# Nanobody design against Capnocytophaga immunity protein 8

The target is immunity protein 8 of a polymorphic toxin system from Capnocytophaga.

Target sequence: MKELLFEEDKEYVAIVEASKCRTYIGFIEALNEAFFIHTGQEPHINDTMWYIFSSDVGHRKIKMLFMRSGALKKLPIYDEIIADLIQWKRYWESENAKNQLEWEFC

Starting nanobody, numbered sequentially along the chain: QVQLQESGGGLVQPGGSLRLSCAASGTIISLNVMGWYRQAPGKERELVASIYPNGGTYYAESVEGRFTISRDNVKNTLYLQMNSLKPEDTAMYYCRDRMNDSWGQGTQVTVSS

Computed backbone of the complex, before any changes:
Amino acid sequence: MKELLFEEDKEYVAIVEASKCRTYIGFIEALNEAFFIHTGQEPHINDTMWYIFSSDVGHRKIKMLFMRSGALKKLPIYDEIIADLIQWKRYWESENAKNQLEWEFC
Amino acid sequence: QVQLQESGGGLVQPGGSLRLSCAASGTIISLNVMGWYRQAPGKERELVASIYPNGGTYYAESVEGRFTISRDNVKNTLYLQMNSLKPEDTAMYYCRDRMNDSWGQGTQVTVSS
């Protein structure tokens, strides 16, 4: 039983390039790259959220690693990113008990 | 061209209430992450609240339970209902459209006896 659930519970690790997160659009682009989202249109948060947080196409357990994030923590956008991650975690984990969103700044 | 116009600020006693408005043009606020920010004298501008296209909200810990962000999609107007105001809430309050990196000019809120 536990082994049958292991593959479904596998954590997707998204490598987010923090050097691109100097603007909100840059943040959305970095997420799209980390999740291989290719819409053919201008980046928009609705599309990004739909692809990342979808029961049908997304991953249940997600960990975002913000690489090279030292400069990011000093930028005003950092508080916006944290607010988004907190709200997205609340949303995602309320949708299903198996859903998980975690992040780490490296 | 995005334009954001705040209003509703003023002088109020501690414990009082104010409702801020942000009239938007050149953008559709229901499709964007909209937010209220504030800046007190000598301090950095800080995020107060955000509202997402799907209706989800975020609040800074210092205002959670006292402030409510909302929007009227027909009027294309963002609101901040501020209850139980404290002197520490004294600041210039700004409306922001994150997707277009746009700011209003601000409205002053002063909480004083």

All structures and changes in binding described here are computational predictions, not measurements.

## I29->V + M99->E

With I29->V + M99->E, computed binding goes down relative to the starting design, which remains the template. In CDR3, M99 lies against target Y24, I25, I28, H44 and I45. Glutamate keeps Y24 and H44, hydrogen bonding to the latter, but loses the isoleucines, suggesting that a charge suits this largely hydrophobic patch poorly. Position 29 in CDR1 makes no stable target contact with either side chain.

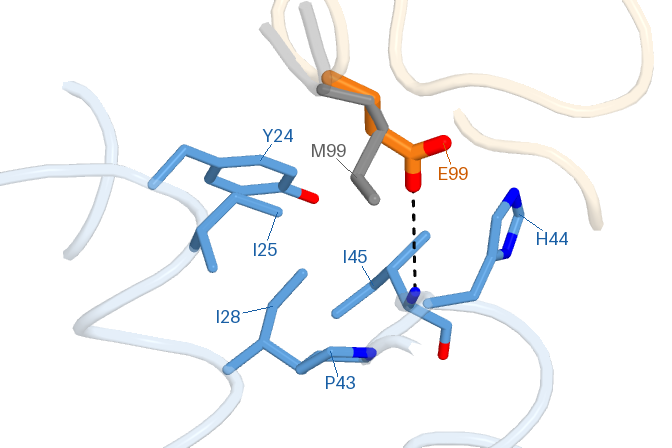
M99->E near target Y24, I25, I28, H44 and I45, with the old side chain gray, the new one orange and target residues blue. Each close-up shows one of several predicted models, with close polar atoms joined by dashes; the text counts only contacts that most of the models share.

## P53->E

The CDR2 edit P53->E improves the modelled interface. Both side chains rest against target N46, and the only new contact is elsewhere, between framework L47 and target D79. Replacing proline may let the loop settle differently, though the local contacts do not explain the gain. This variant becomes the template.

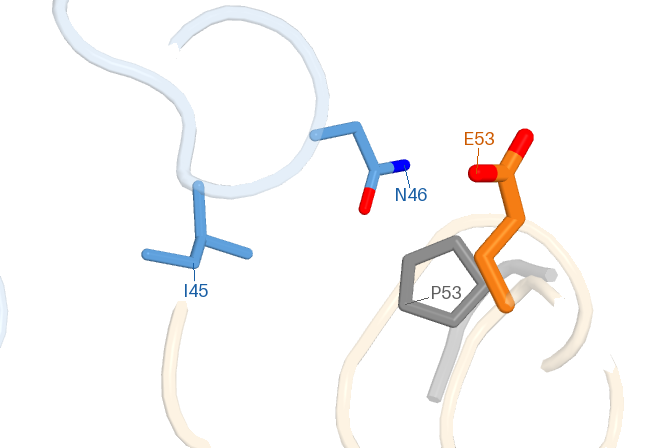
P53->E beside target I45 and N46.

## Y52->N

Y52->N scores below the template and is dropped. In CDR2, Y52 lies along target D84 and Q87, with hydrogen bonds to the D84 side chain and the backbone of A83 and D84. Asparagine only grazes Q87 and W88. Neighboring binder residues pick up contacts there, but these apparently cannot replace the tyrosine's reach to the helix.

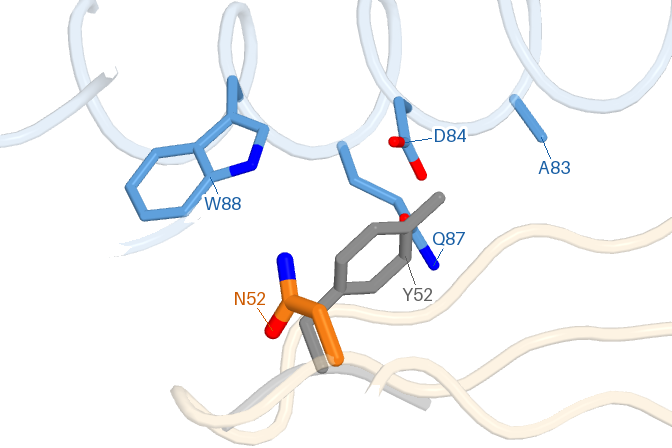
Y52->N with target A83, D84, Q87 and W88.

## E53->R + T57->S

E53->R + T57->S gives a far poorer predicted binder. In the template's CDR2, E53 meets target N46 and T57 only brushes target Q87 and R90. The variant cannot be placed reliably on the target, so contacts cannot explain the loss or assign it to either edit.

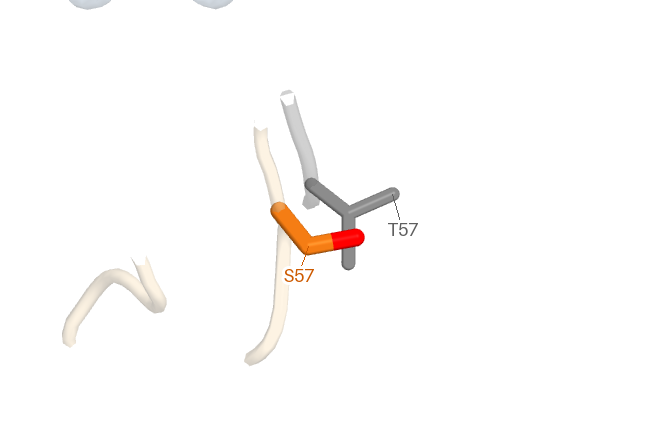
T57->S, with no target residue near enough to be drawn.

## N32->H

Computed binding falls sharply with N32->H. This CDR1 asparagine hydrogen bonds to target H44, whereas histidine finds no lasting partner. A new hydrogen bond from E53 to target N46 and a salt bridge from R98 to target E80 do not compensate. The small amide probably fits beside H44 in a way the bulkier ring cannot.

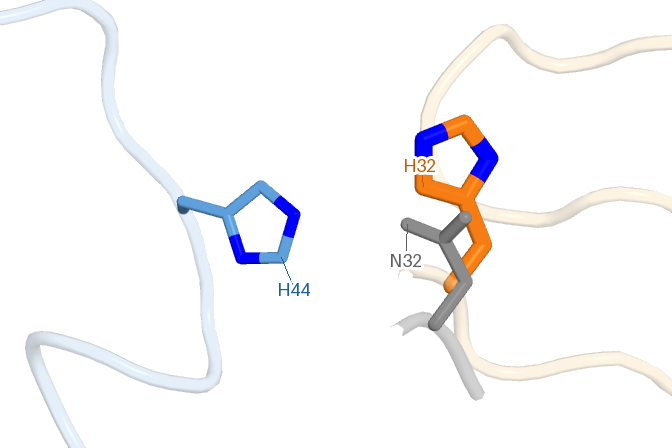
N32->H next to target H44.

## L31->R + N54->Y

L31->R + N54->Y is expected to enhance affinity. In CDR2, N54 scarcely reaches target Q87 and Y91, while tyrosine lies against both, contacts target M49 and hydrogen bonds to Q87. In CDR1, R31 keeps the backbone hydrogen bond to target N46 and adds another to H44. Binder E53 also gains a bond to N46. The extra surface covered by the ring is a plausible source of the gain, but neither edit is tested alone. Both enter the template.

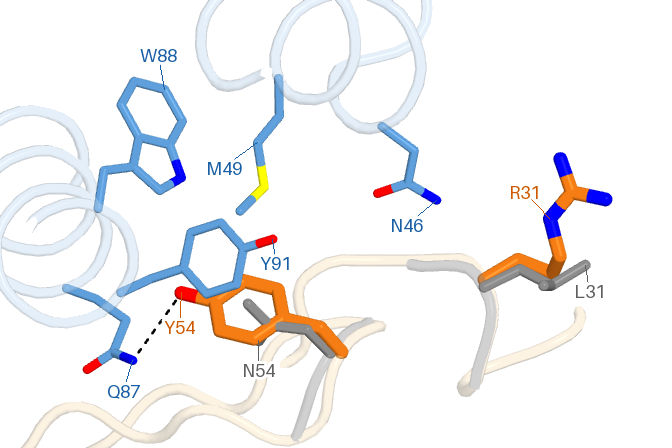
N54->Y and L31->R with target N46, M49, Q87, W88 and Y91.

## T57->L + R98->T

The modelled interface deteriorates greatly with T57->L + R98->T. In CDR3, R98 forms a salt bridge with target D84 and a hydrogen bond to the E80 backbone. Threonine still touches target Y24 and E80 but makes neither link, probably because it is short and uncharged. L57 gains a backbone bond to target Q87, while binder N32 and Y54 lose hydrogen bonds. The template is unchanged.

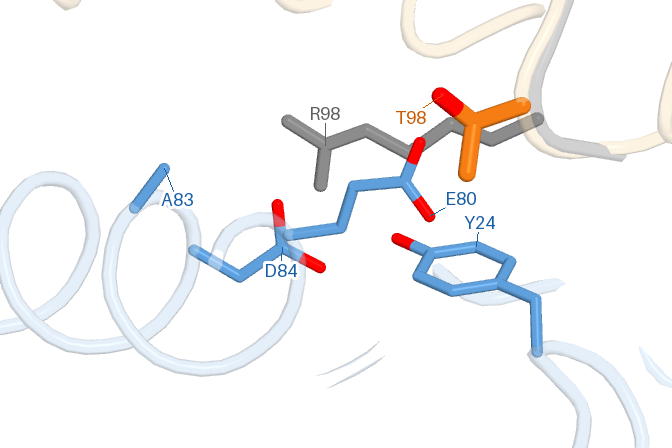
R98->T among target Y24, E80, A83 and D84.

## Y58->S

Y58->S scores far below the template. The CDR2 tyrosine covers target A83 and I86, whereas serine only skims A83 and Q87. Binder R98 also loses its bond to the target E80 backbone. This nonpolar spot on the helix appears to need a large side chain over it.

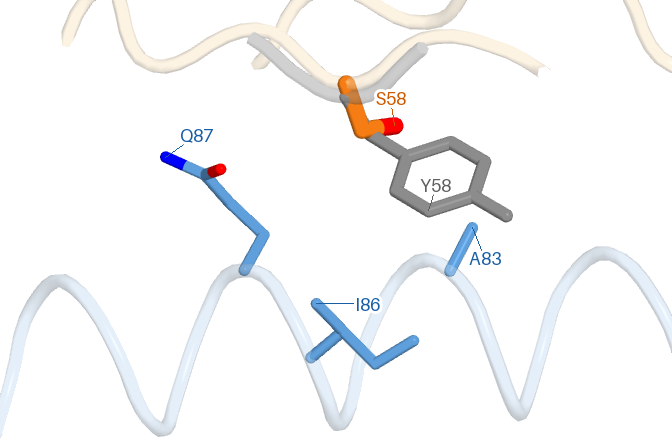
Y58->S facing target A83, I86 and Q87.

## Y54->F + R98->H

Y54->F + R98->H is expected to reduce affinity greatly. No dependable binding geometry emerges, so the new contacts are unknown. Phenylalanine lacks the hydroxyl of Y54, and the shorter, mostly neutral histidine is unlikely to keep the salt bridge to target D84. Either change could contribute.

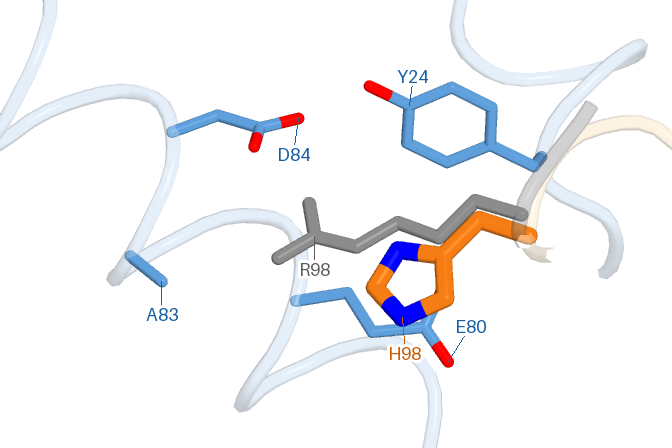
R98->H with target Y24, E80, A83 and D84.

## T57->V + M99->D

Computed binding drops steeply with T57->V + M99->D. Aspartate makes only glancing contact with the patch that M99 covers and no longer reaches target I28. The bond from N32 to target H44 also disappears. V57 gains a backbone bond to target Q87 and Y54 reaches target W50, but the losses around position 99 seem to outweigh these additions.

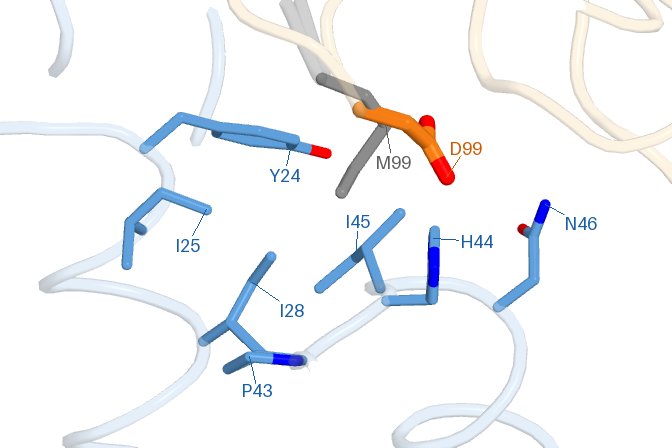
M99->D near target Y24, I28, H44, I45 and N46.

## Y54->N + M99->L

The variant Y54->N + M99->L is a much poorer predicted binder. Restoring N54 gives up the ring's close fit against target M49, Q87 and Y91. L99 retains target Y24 and H44 but misses I28 and I45, and binder N32 loses its hydrogen bond. Hydrophobicity alone may be insufficient at position 99, although the simultaneous loss of Y54 obscures leucine's own cost.

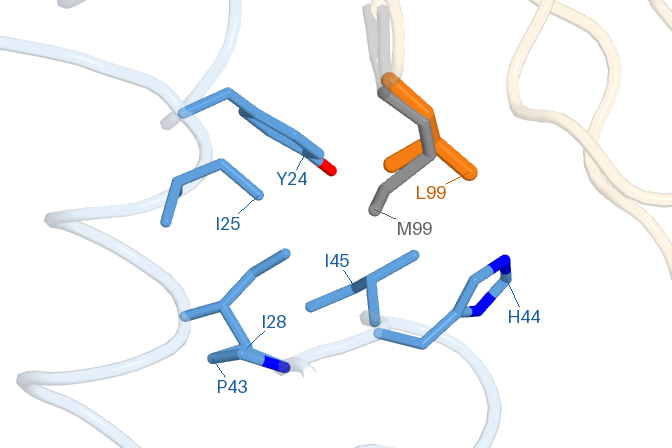
M99->L beside target Y24, I28, H44 and I45.

## E53->P + M99->N

E53->P + M99->N makes the modelled interface much worse. Proline still touches target N46 but cannot hydrogen bond to it, and it reverses an earlier favorable edit. N99 sits only loosely near target Y24, H44 and I45, and binder N32 again loses its bond. A neutral polar residue thus also appears to cover this patch poorly.

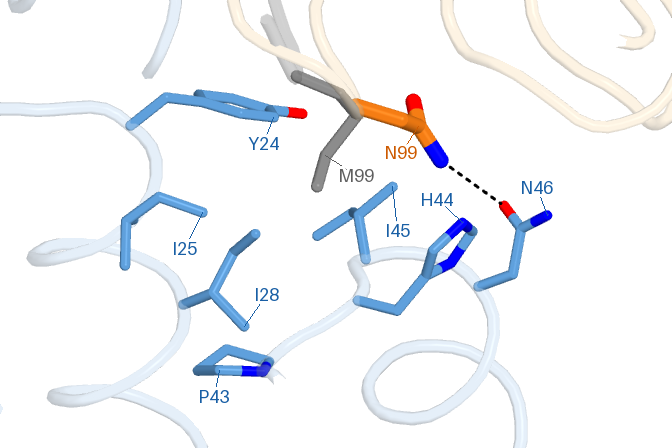
M99->N with target Y24, I28, H44 and I45.

## I29->V + R96->K

Computed binding goes up with I29->V + R96->K, and both edits join the template. In CDR3, lysine preserves the salt bridge to target E80, while V29 still has no stable target contact. The gains lie in CDR2: E53 hydrogen bonds to target W50, Y54 rests against that tryptophan, and the T57 backbone bonds to target Q87. Binder R98 loses its bond to the E80 backbone. A small shift in how the binder sits could account for this, but neither edit can be credited alone.

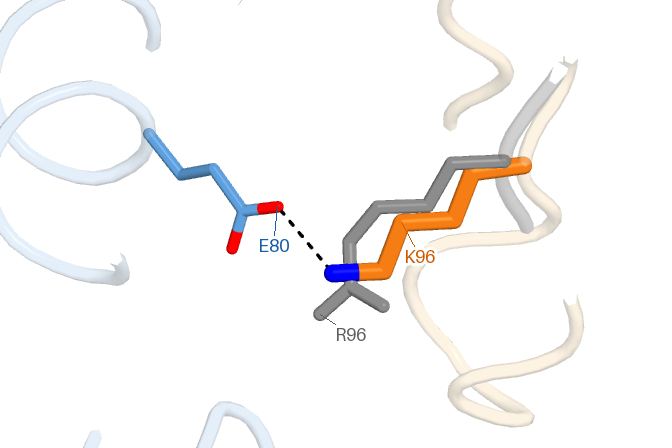
R96->K opposite target E80.

## Y58->W + M99->R

Y58->W + M99->R scores far below the new template. Tryptophan keeps the contacts with target A83 and I86. Arginine engages target H44 but abandons Y24, I28 and I45, and the CDR2 contacts with target W50 vanish. The contacts point more toward position 99, without establishing that W58 is harmless.

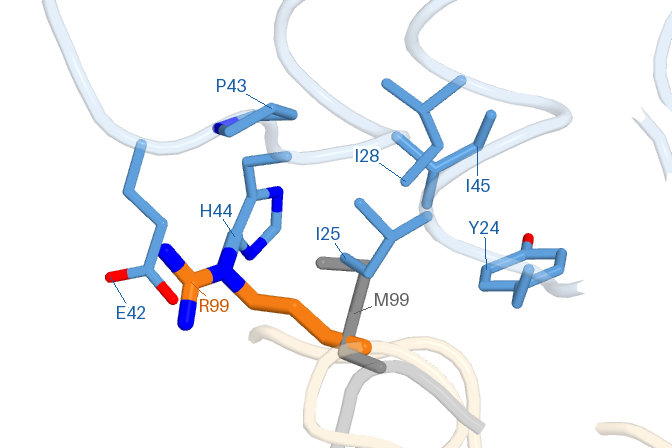
M99->R near target Y24, I28, E42, H44 and I45.

## Y52->R + Y58->F

A large loss of affinity is predicted for Y52->R + Y58->F. The variant's placement is too uncertain to read contacts from. Phenylalanine retains a ring at 58, so replacing Y52 is the more drastic chemical change, but the two effects cannot be separated.

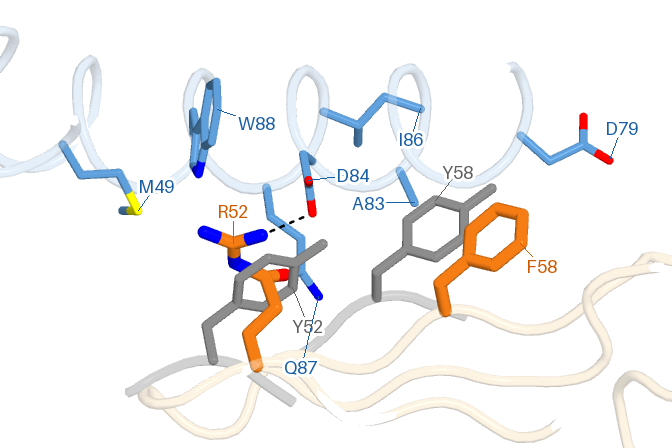
Y52->R and Y58->F with target A83, D84, I86, Q87 and W88.

## E53->P + M99->D

With E53->P + M99->D, the modelled interface deteriorates severely. Proline forfeits the hydrogen bonds to target N46 and W50. Aspartate bonds to target H44 but leaves Y24, I28 and I45, and binder Y54 and T57 also lose contacts. As with glutamate and arginine at 99, a polar link to H44 seems a poor exchange for hydrophobic contact.

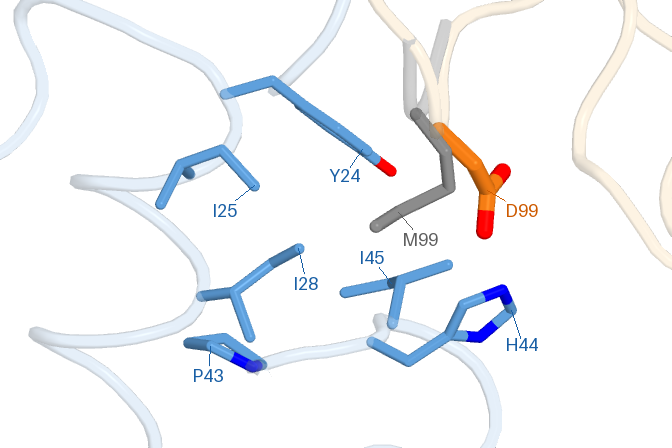
M99->D beside target Y24, I28, H44 and I45.

## Y52->K + R98->K

Y52->K + R98->K yields a far weaker predicted binder, with no trustworthy bound arrangement to explain why. Both original residues engage target D84. Lysine offers a complementary charge, but lacks the ring of tyrosine and the broad hydrogen-bonding head of arginine, so charge alone may not satisfy this site.

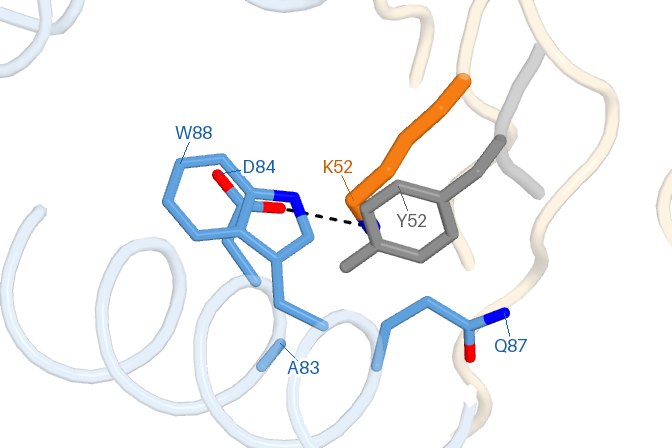
Y52->K with target A83, D84, Q87 and W88.

## G56->Y

G56->Y sends computed binding sharply down. The CDR2 glycine hardly meets target Q87, while tyrosine lies against Q87 and Y91. However, binder Y54 loses its close fit with target Q87 and W50, and binder E53 loses its bond to W50. The added ring probably competes with Y54 for the same surface, or the loop may need glycine's flexibility.

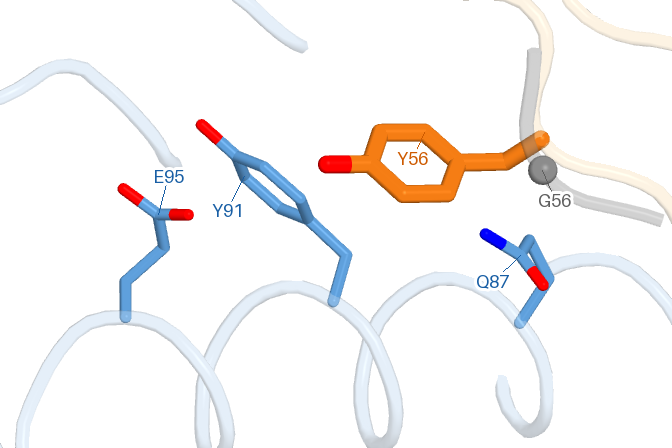
G56->Y near target Q87, Y91 and E95.

## Final design: I29->V + L31->R + P53->E + N54->Y + R96->K

The best design is the template formed by adding I29->V + R96->K to the earlier retained edits. It scores far above the starting nanobody, and its interface is predicted with confidence.

Final sequence: QVQLQESGGGLVQPGGSLRLSCAASGTIVSRNVMGWYRQAPGKERELVASIYEYGGTYYAESVEGRFTISRDNVKNTLYLQMNSLKPEDTAMYYCKDRMNDSWGQGTQVTVSS

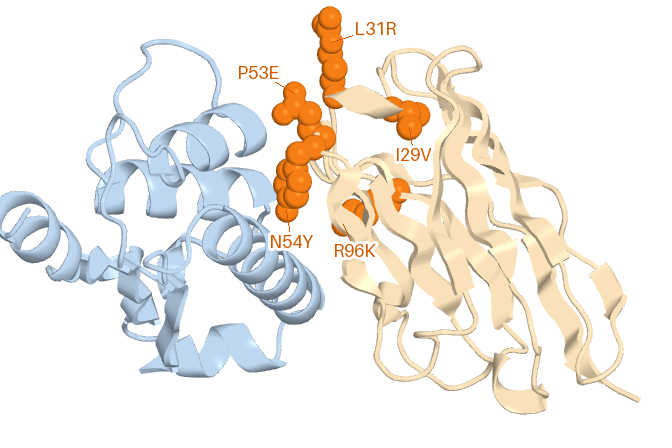
The whole final complex, with the target pale blue, the binder pale orange and side chains that differ from the start as orange spheres.

## What this target wants from a binder

Along the target helix spanning D79 to Y91, the predictions favor aromatic CDR2 residues: Y52 hydrogen bonding at target A83 and D84, Y58 covering target A83 and I86, and Y54 bridging from target Q87 and Y91 to M49 and W50. The target's acidic E80 and D84 pair with binder K96 and R98, respectively, and framework Y37 also bonds to E80.

At the patch formed by target Y24, I28, H44 and I45, they favor the long, flexible, nonpolar M99. Every variant replacing it scores lower, though each carries a second edit. Nearby, the preferred partners are polar: N32 for target H44, and E53 for target N46 and W50. Binder R31 acts through its backbone and V29 makes no stable contact, so the case for those side chains is weaker.

The predictions argue against charged or short polar residues at 99, small residues at 52 or 58, histidine at 32, proline at 53 and a bulky ring at 56. Replacing R98 also looks risky, on the evidence of paired edits. New contacts tend not to help when they cost the binder its established aromatic and hydrophobic ones.